# Nanobody variants against an Akkermansia DUF177 domain-containing protein

Target, a DUF177 domain-containing protein from Akkermansia (possibly one domain of it): MKRLLVELENLPEAGKKYSGELDSEIFGIDDEEVTSIGPLAFDLHVQRFENELFVRGNISAPFKFRCVRCLGYFDYVVEVCDFAASFQIDSQNVVDVSDSLREEIVLDFPAYPKCADGGMENDCMAKTPYFGVDKEGGTGVNSSAPIRNSGVWDALNELGDHH

Starting nanobody (VHH): QWQLVESGGGLVQAGGSLRLSCTASGRSFSSNAMGWYRQTAGNEREWVAYINIGGIRLHADSVKGRFTISRDNAKNTVYLQMNSLKPEDTAVYYCAANSRRPVGSGRYNRVDSWGQGTPVTVSS

Residues are numbered sequentially along each chain, without an antibody numbering scheme. Every structure and binding outcome here comes from computation rather than experiment.

In the starting model, the binder's CDR2 lies across the target's Gly28–Asp31 loop and a nonpolar surface that includes helical Val106 and Leu107, strand residue Phe65, and loop residues Phe109 and Ala111. From the binder's framework, Tyr37 hydrogen-bonds to target Glu103 and Trp47 rests against target Arg102. CDR3 reaches target Asp108 and the Ala84–Ser86 strand. All mutations are in the binder, and each round is compared with the running best, initially the starting design.

Round 1. The CDR2 mutation p.Leu58Asn lowers predicted affinity and is dropped. Leucine sits against target Gly28, Ile29 and Val106, bridging a loop and a helix. The variant cannot be placed reliably, but a polar amide is probably a poor substitute for hydrocarbon on this nonpolar patch.

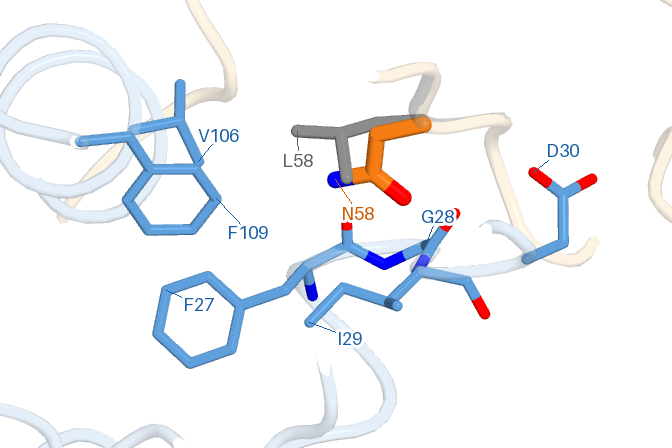
The p.Leu58Asn variant laid onto the earlier pose, with the old side chain gray, the new one orange, and target residues including Gly28, Ile29 and Val106 blue. These views use one predicted model apiece and draw its polar contacts as dashes; the text follows the consensus of the predictions, so the two can differ.

Round 2. With p.Ile56Phe in CDR2 and p.Tyr108Met in CDR3, the design ranks lower, and neither is kept. Ile56 lies against target Phe65 and Phe109, while Tyr108 covers target Ala84 to Ser86. The variant's position is uncertain, and the cost could come from added bulk at 56, the lost ring at 108, or both.

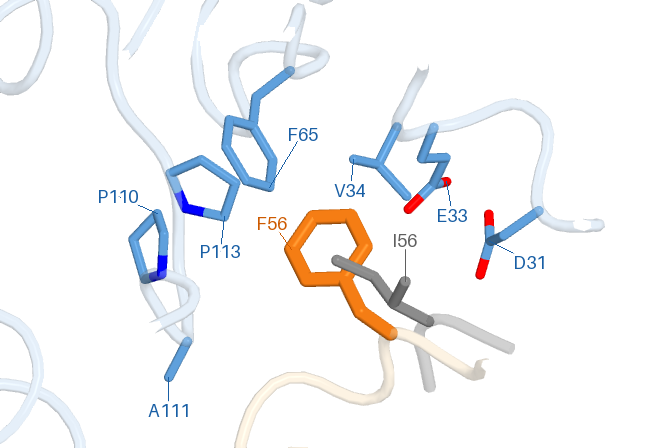
The p.Ile56Phe site, with target Val34, Phe65 and Pro110 among its neighbours.

Round 3. In CDR2, p.His59Tyr is predicted to be damaging, so histidine stays. His59 makes a backbone-to-backbone hydrogen bond with target Gly28, and both touches and hydrogen-bonds to target Asp30. No dependable pose emerges for the variant. Tyrosine carries its polar group farther out, which may spoil the fit to Asp30.

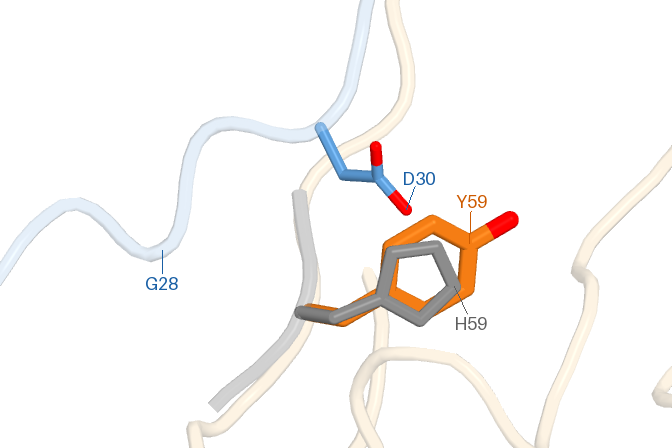
The p.His59Tyr mutation beside target Gly28 and Asp30.

Round 4. The CDR2 mutation p.Ile56His weakens the modelled interaction and is set aside. The model does not settle on a placement, but a polar imidazole plausibly suits target Phe65 and Phe109 less well than isoleucine does. A preference for a compact aliphatic group would also fit round 2, although that round cannot establish it.

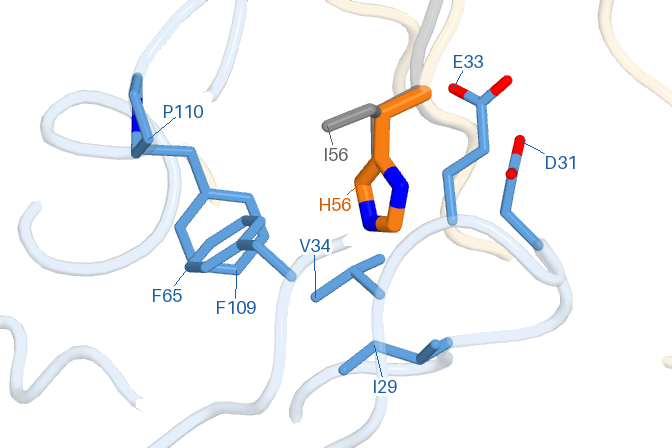
The p.Ile56His variant on the earlier pose, near target Val34, Phe65 and Phe109.

Round 5. Carrying p.Arg57Tyr in CDR2, the nanobody is predicted to bind more weakly, and the starting design remains the running best. Arg57 forms a salt bridge and a backbone hydrogen bond with target Asp31. The new contacts are uncertain, but neutral tyrosine cannot supply the charge pairing, a likely reason for the decline.

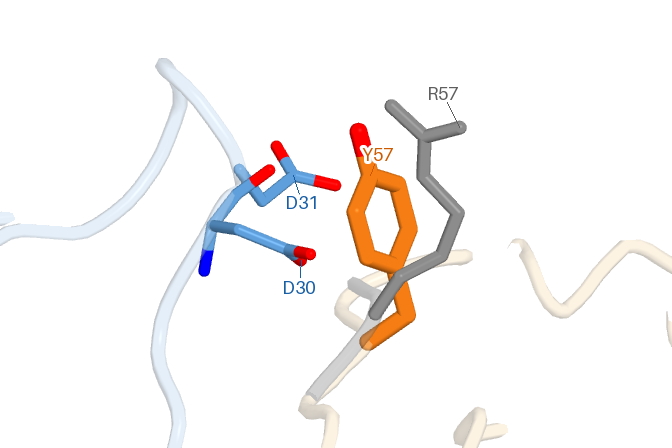
The p.Arg57Tyr variant on the earlier pose, with target Asp30 and Asp31.

Round 6. The CDR2 mutation p.Ile53Pro raises predicted affinity and enters the running best. Proline rests on target Ala111 just as isoleucine does. Elsewhere, binder Tyr50 gains a hydrogen bond to the backbone of target Val106, and binder Tyr108 loses contact with target Ala84. Because proline restricts backbone rotation, it may hold CDR2 in a shape that suits the site.

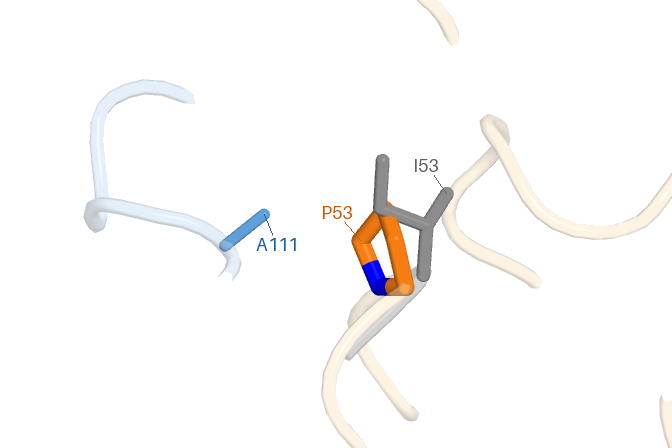
The p.Ile53Pro mutation next to target Ala111.

Round 7. With p.Asn52Ser in CDR2, predicted affinity is far lower, and asparagine is retained. Asn52 hydrogen-bonds to the backbone of target Pro110, whereas the variant has no trustworthy placement. Serine is also polar but is shorter, so it may fail to reproduce the amide's reach and local fit.

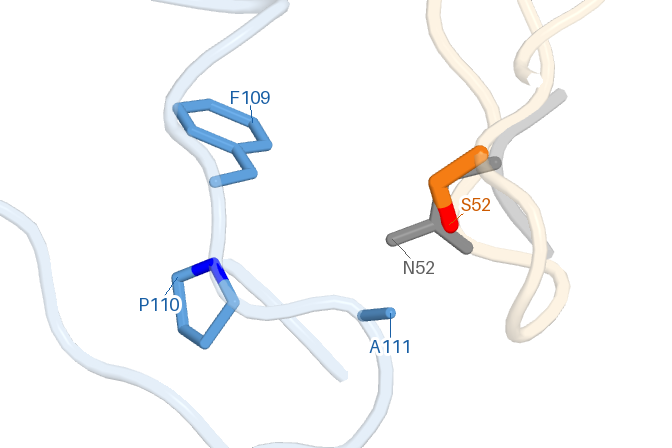
The p.Asn52Ser mutation with target Phe109, Pro110 and Ala111.

Round 8. The CDR2 variant p.Tyr50Val ranks far lower and is discarded. Tyr50 lies against target Val106 and Leu107 and hydrogen-bonds to the Val106 backbone. The variant's pose is unresolved, but valine lacks both the broad ring and the hydroxyl, suggesting that hydrophobicity alone is not enough here.

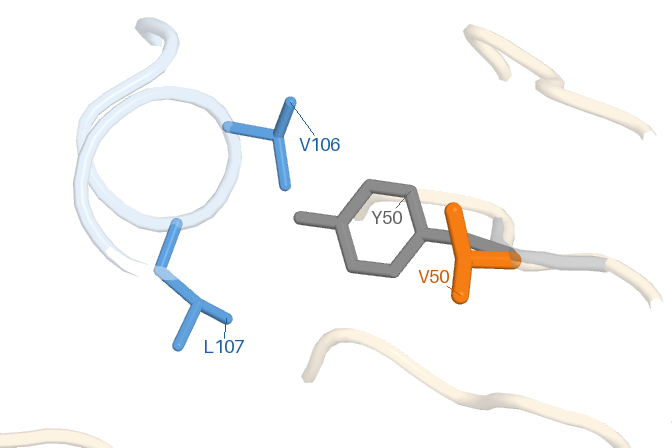
The p.Tyr50Val variant on the earlier pose, beside target Val106 and Leu107.

Round 9. In CDR2, p.Asn52Glu is predicted to be severely damaging, leaving the running best unchanged. As with serine, no reliable complex results. Glutamate is longer than asparagine, and its charged side chain cannot donate a hydrogen bond to the backbone of target Pro110. Both size and chemistry appear to matter at this position.

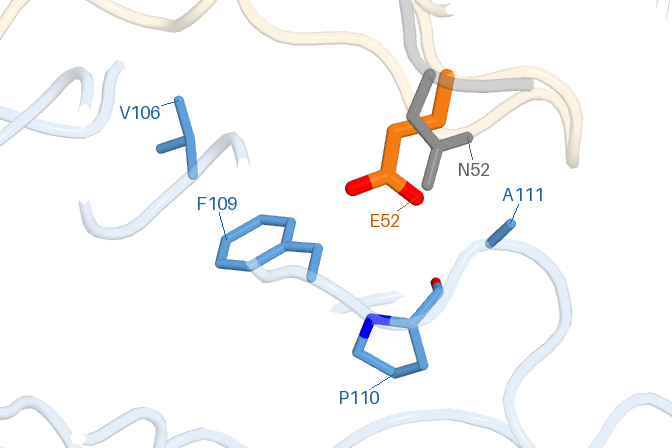
The p.Asn52Glu variant on the earlier pose, among target Val106, Phe109, Pro110 and Ala111.

Round 10. The CDR3 mutation p.Val103Trp is predicted to be tolerated, ranking about the same, and is not carried forward. Valine only grazes target Glu104. Tryptophan reaches target Ala84, but binder Asn98 loses its contact with target Leu107, so the gain and loss may cancel.

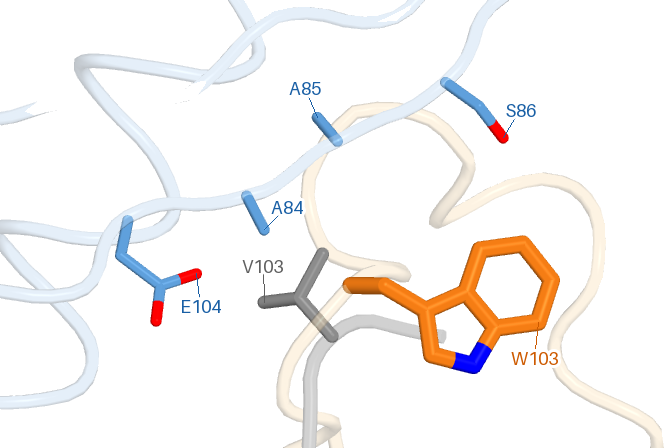
The p.Val103Trp mutation near target Ala84, Ala85, Ser86 and Glu104.

Round 11. Together in CDR3, p.Ser105Tyr and p.Arg110Tyr make the modelled interaction much stronger, and both join the running best. Arg110 has no lasting target contact, whereas Tyr110 lies along target Glu103, Glu104 and Leu107 and hydrogen-bonds to Glu104. Position 105 goes from brushing target Ser86 to having no consistent partner. The pose shifts, with binder Arg100 gaining a salt bridge and other contacts to target Glu104, and binder Asn98 leaving target Leu107. Tyr110 looks the likelier contributor, offering the helix both a ring and a hydroxyl, but neither mutation is tested alone.

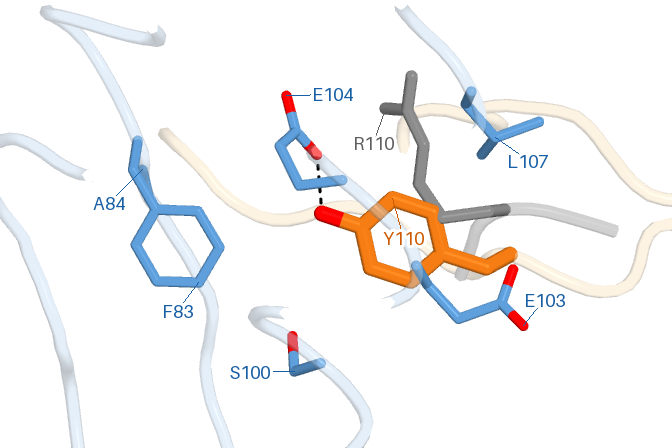
The p.Arg110Tyr site, with target residues including Glu103, Glu104 and Leu107.

Round 12. With p.Asn52Val in CDR2, the design is predicted to bind far more weakly, so asparagine stays. In the running best, Asn52 only skims target Phe109, Pro110 and Ala111. Valine meets target Val106 in a shifted pose that adds contacts to target Phe27, Asp30 and Asp82. However, binder Tyr50 loses its hydrogen bond to Val106 and its packing against Leu107, and binder Leu58 leaves target Gly28. Taken with serine and glutamate, this suggests that asparagine helps seat CDR2, beyond any single bond it makes.

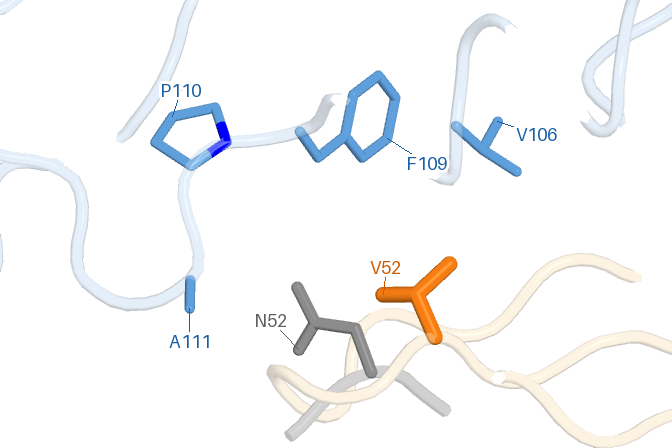
The p.Asn52Val mutation with target Val106, Phe109, Pro110 and Ala111.

Round 13. The CDR3 mutation p.Arg107Pro is predicted to be advantageous and is kept. Arginine forms a salt bridge with target Glu52 and touches and hydrogen-bonds to target Ser86, while proline only brushes target Phe87, Asp99, Ser100 and Glu103. Neighbouring binder residues take over the old partners: Tyr105 hydrogen-bonds to Glu52 and rests on Ser86, and Gly106 pairs backbone to backbone with Ser86. Proline may organise the loop well enough to outweigh the losses, which include binder Arg100's contacts with target Glu104.

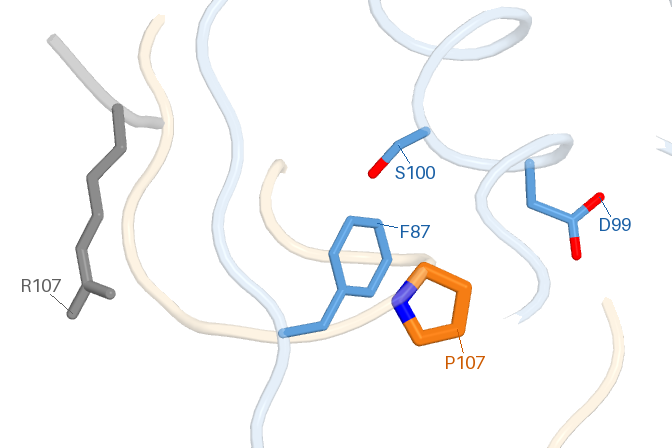
The p.Arg107Pro mutation near target Phe87, Asp99 and Ser100, with the old binder laid onto the new pose.

Round 14. The CDR1 variant p.Ala33Ser ranks higher and becomes the running best. Both side chains make only glancing contact with target Leu107, so the local contacts do not explain the result. The effect may be indirect, since binder Tyr105 now reaches target Gln88, and binder Asn109 and Tyr110 gain backbone hydrogen bonds to target Glu103.

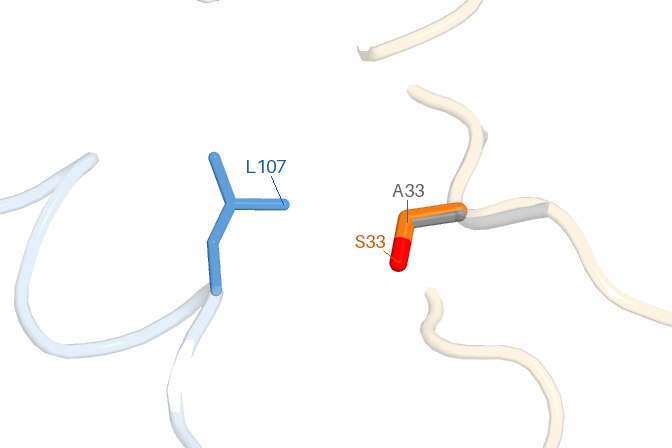
The p.Ala33Ser mutation beside target Leu107.

Round 15. In CDR2, p.Gly54Asn sharply lowers predicted affinity and is dropped. Glycine lightly touches target Ala111 and Tyr112, and the variant cannot be positioned with confidence. There may be no room for a side chain, or the loop may need glycine's backbone freedom.

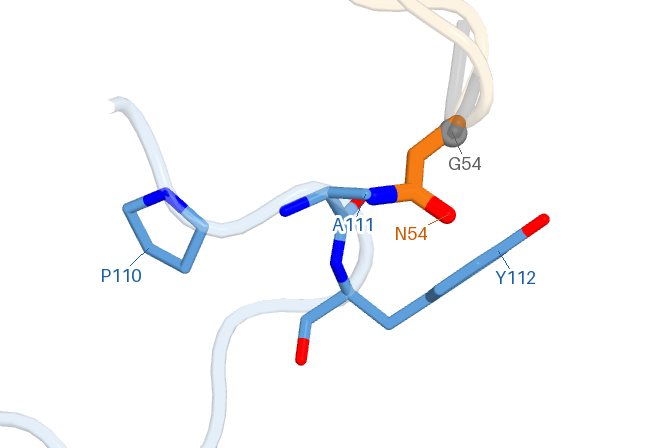
The p.Gly54Asn variant on the earlier pose, with target Pro110, Ala111 and Tyr112.

Round 16. Combining p.Arg57Thr in CDR2 with p.Tyr105Ser in CDR3 makes the modelled interaction much weaker, and neither is adopted. Arg57's salt bridge to target Asp31 disappears, as do Tyr105's hydrogen bond to target Glu52 and its packing against Glu52 and Ser86 to Gln88. Neither shorter replacement holds a target contact. The pose also shifts, costing binder Pro107 its hydrogen bonds to target Ser100 and binder Tyr108 its contact with target Asp99. Both mutations plausibly contribute, but their shares cannot be separated.

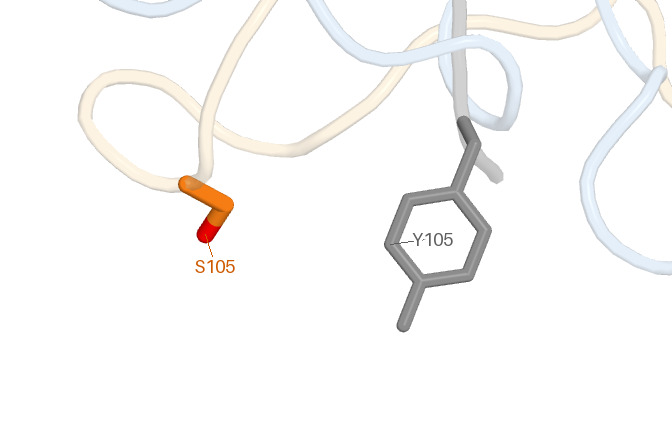
The p.Tyr105Ser mutation, with the old binder laid onto the new pose and no target residue near enough to draw.

The overall best is the round 14 design, carrying p.Ala33Ser, p.Ile53Pro, p.Ser105Tyr, p.Arg107Pro and p.Arg110Tyr. It ranks far higher than the start, and its interface is predicted with confidence.

Final nanobody: QWQLVESGGGLVQAGGSLRLSCTASGRSFSSNSMGWYRQTAGNEREWVAYINPGGIRLHADSVKGRFTISRDNAKNTVYLQMNSLKPEDTAVYYCAANSRRPVGYGPYNYVDSWGQGTPVTVSS

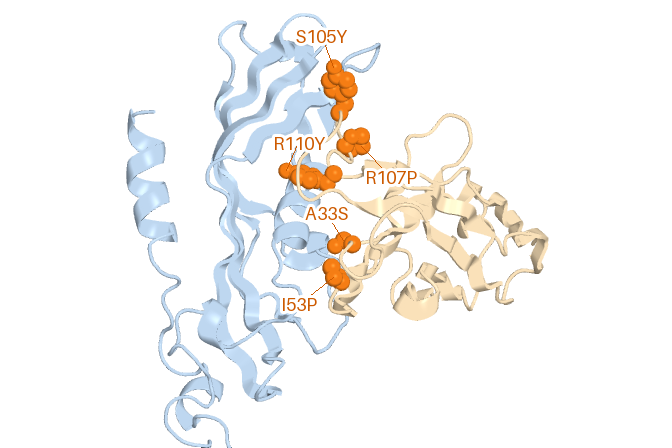
The whole final complex, with the target pale blue, the binder pale orange, and side chains that differ from the start as orange spheres.

Against this target, the predictions favor a closely fitted CDR2. Binder Tyr50 supplies a ring for target Val106 and Leu107, while aliphatic Ile56 and Leu58 cover the surface around target Ile29, Phe65 and Phe109. Binder Arg57 offers a positive charge to target Asp31, and His59 a hydrogen bond to target Asp30. Asn52, Pro53 and Gly54 appear to set the binder loop's shape.

In CDR3, the predictions favor tyrosines at 105 and 110, the first on the target's strands at Glu52 and Ser86 to Gln88, the second on its helix at Glu103, Glu104 and Leu107. Binder Pro107 and, in CDR1, Ser33 seem to help largely through contacts made by other residues. The models argue against polar replacements at binder positions 56 and 58, a small side chain at 50, loss of charge at 57, tyrosine at 59, and replacing Asn52 or Gly54, however light their contacts look.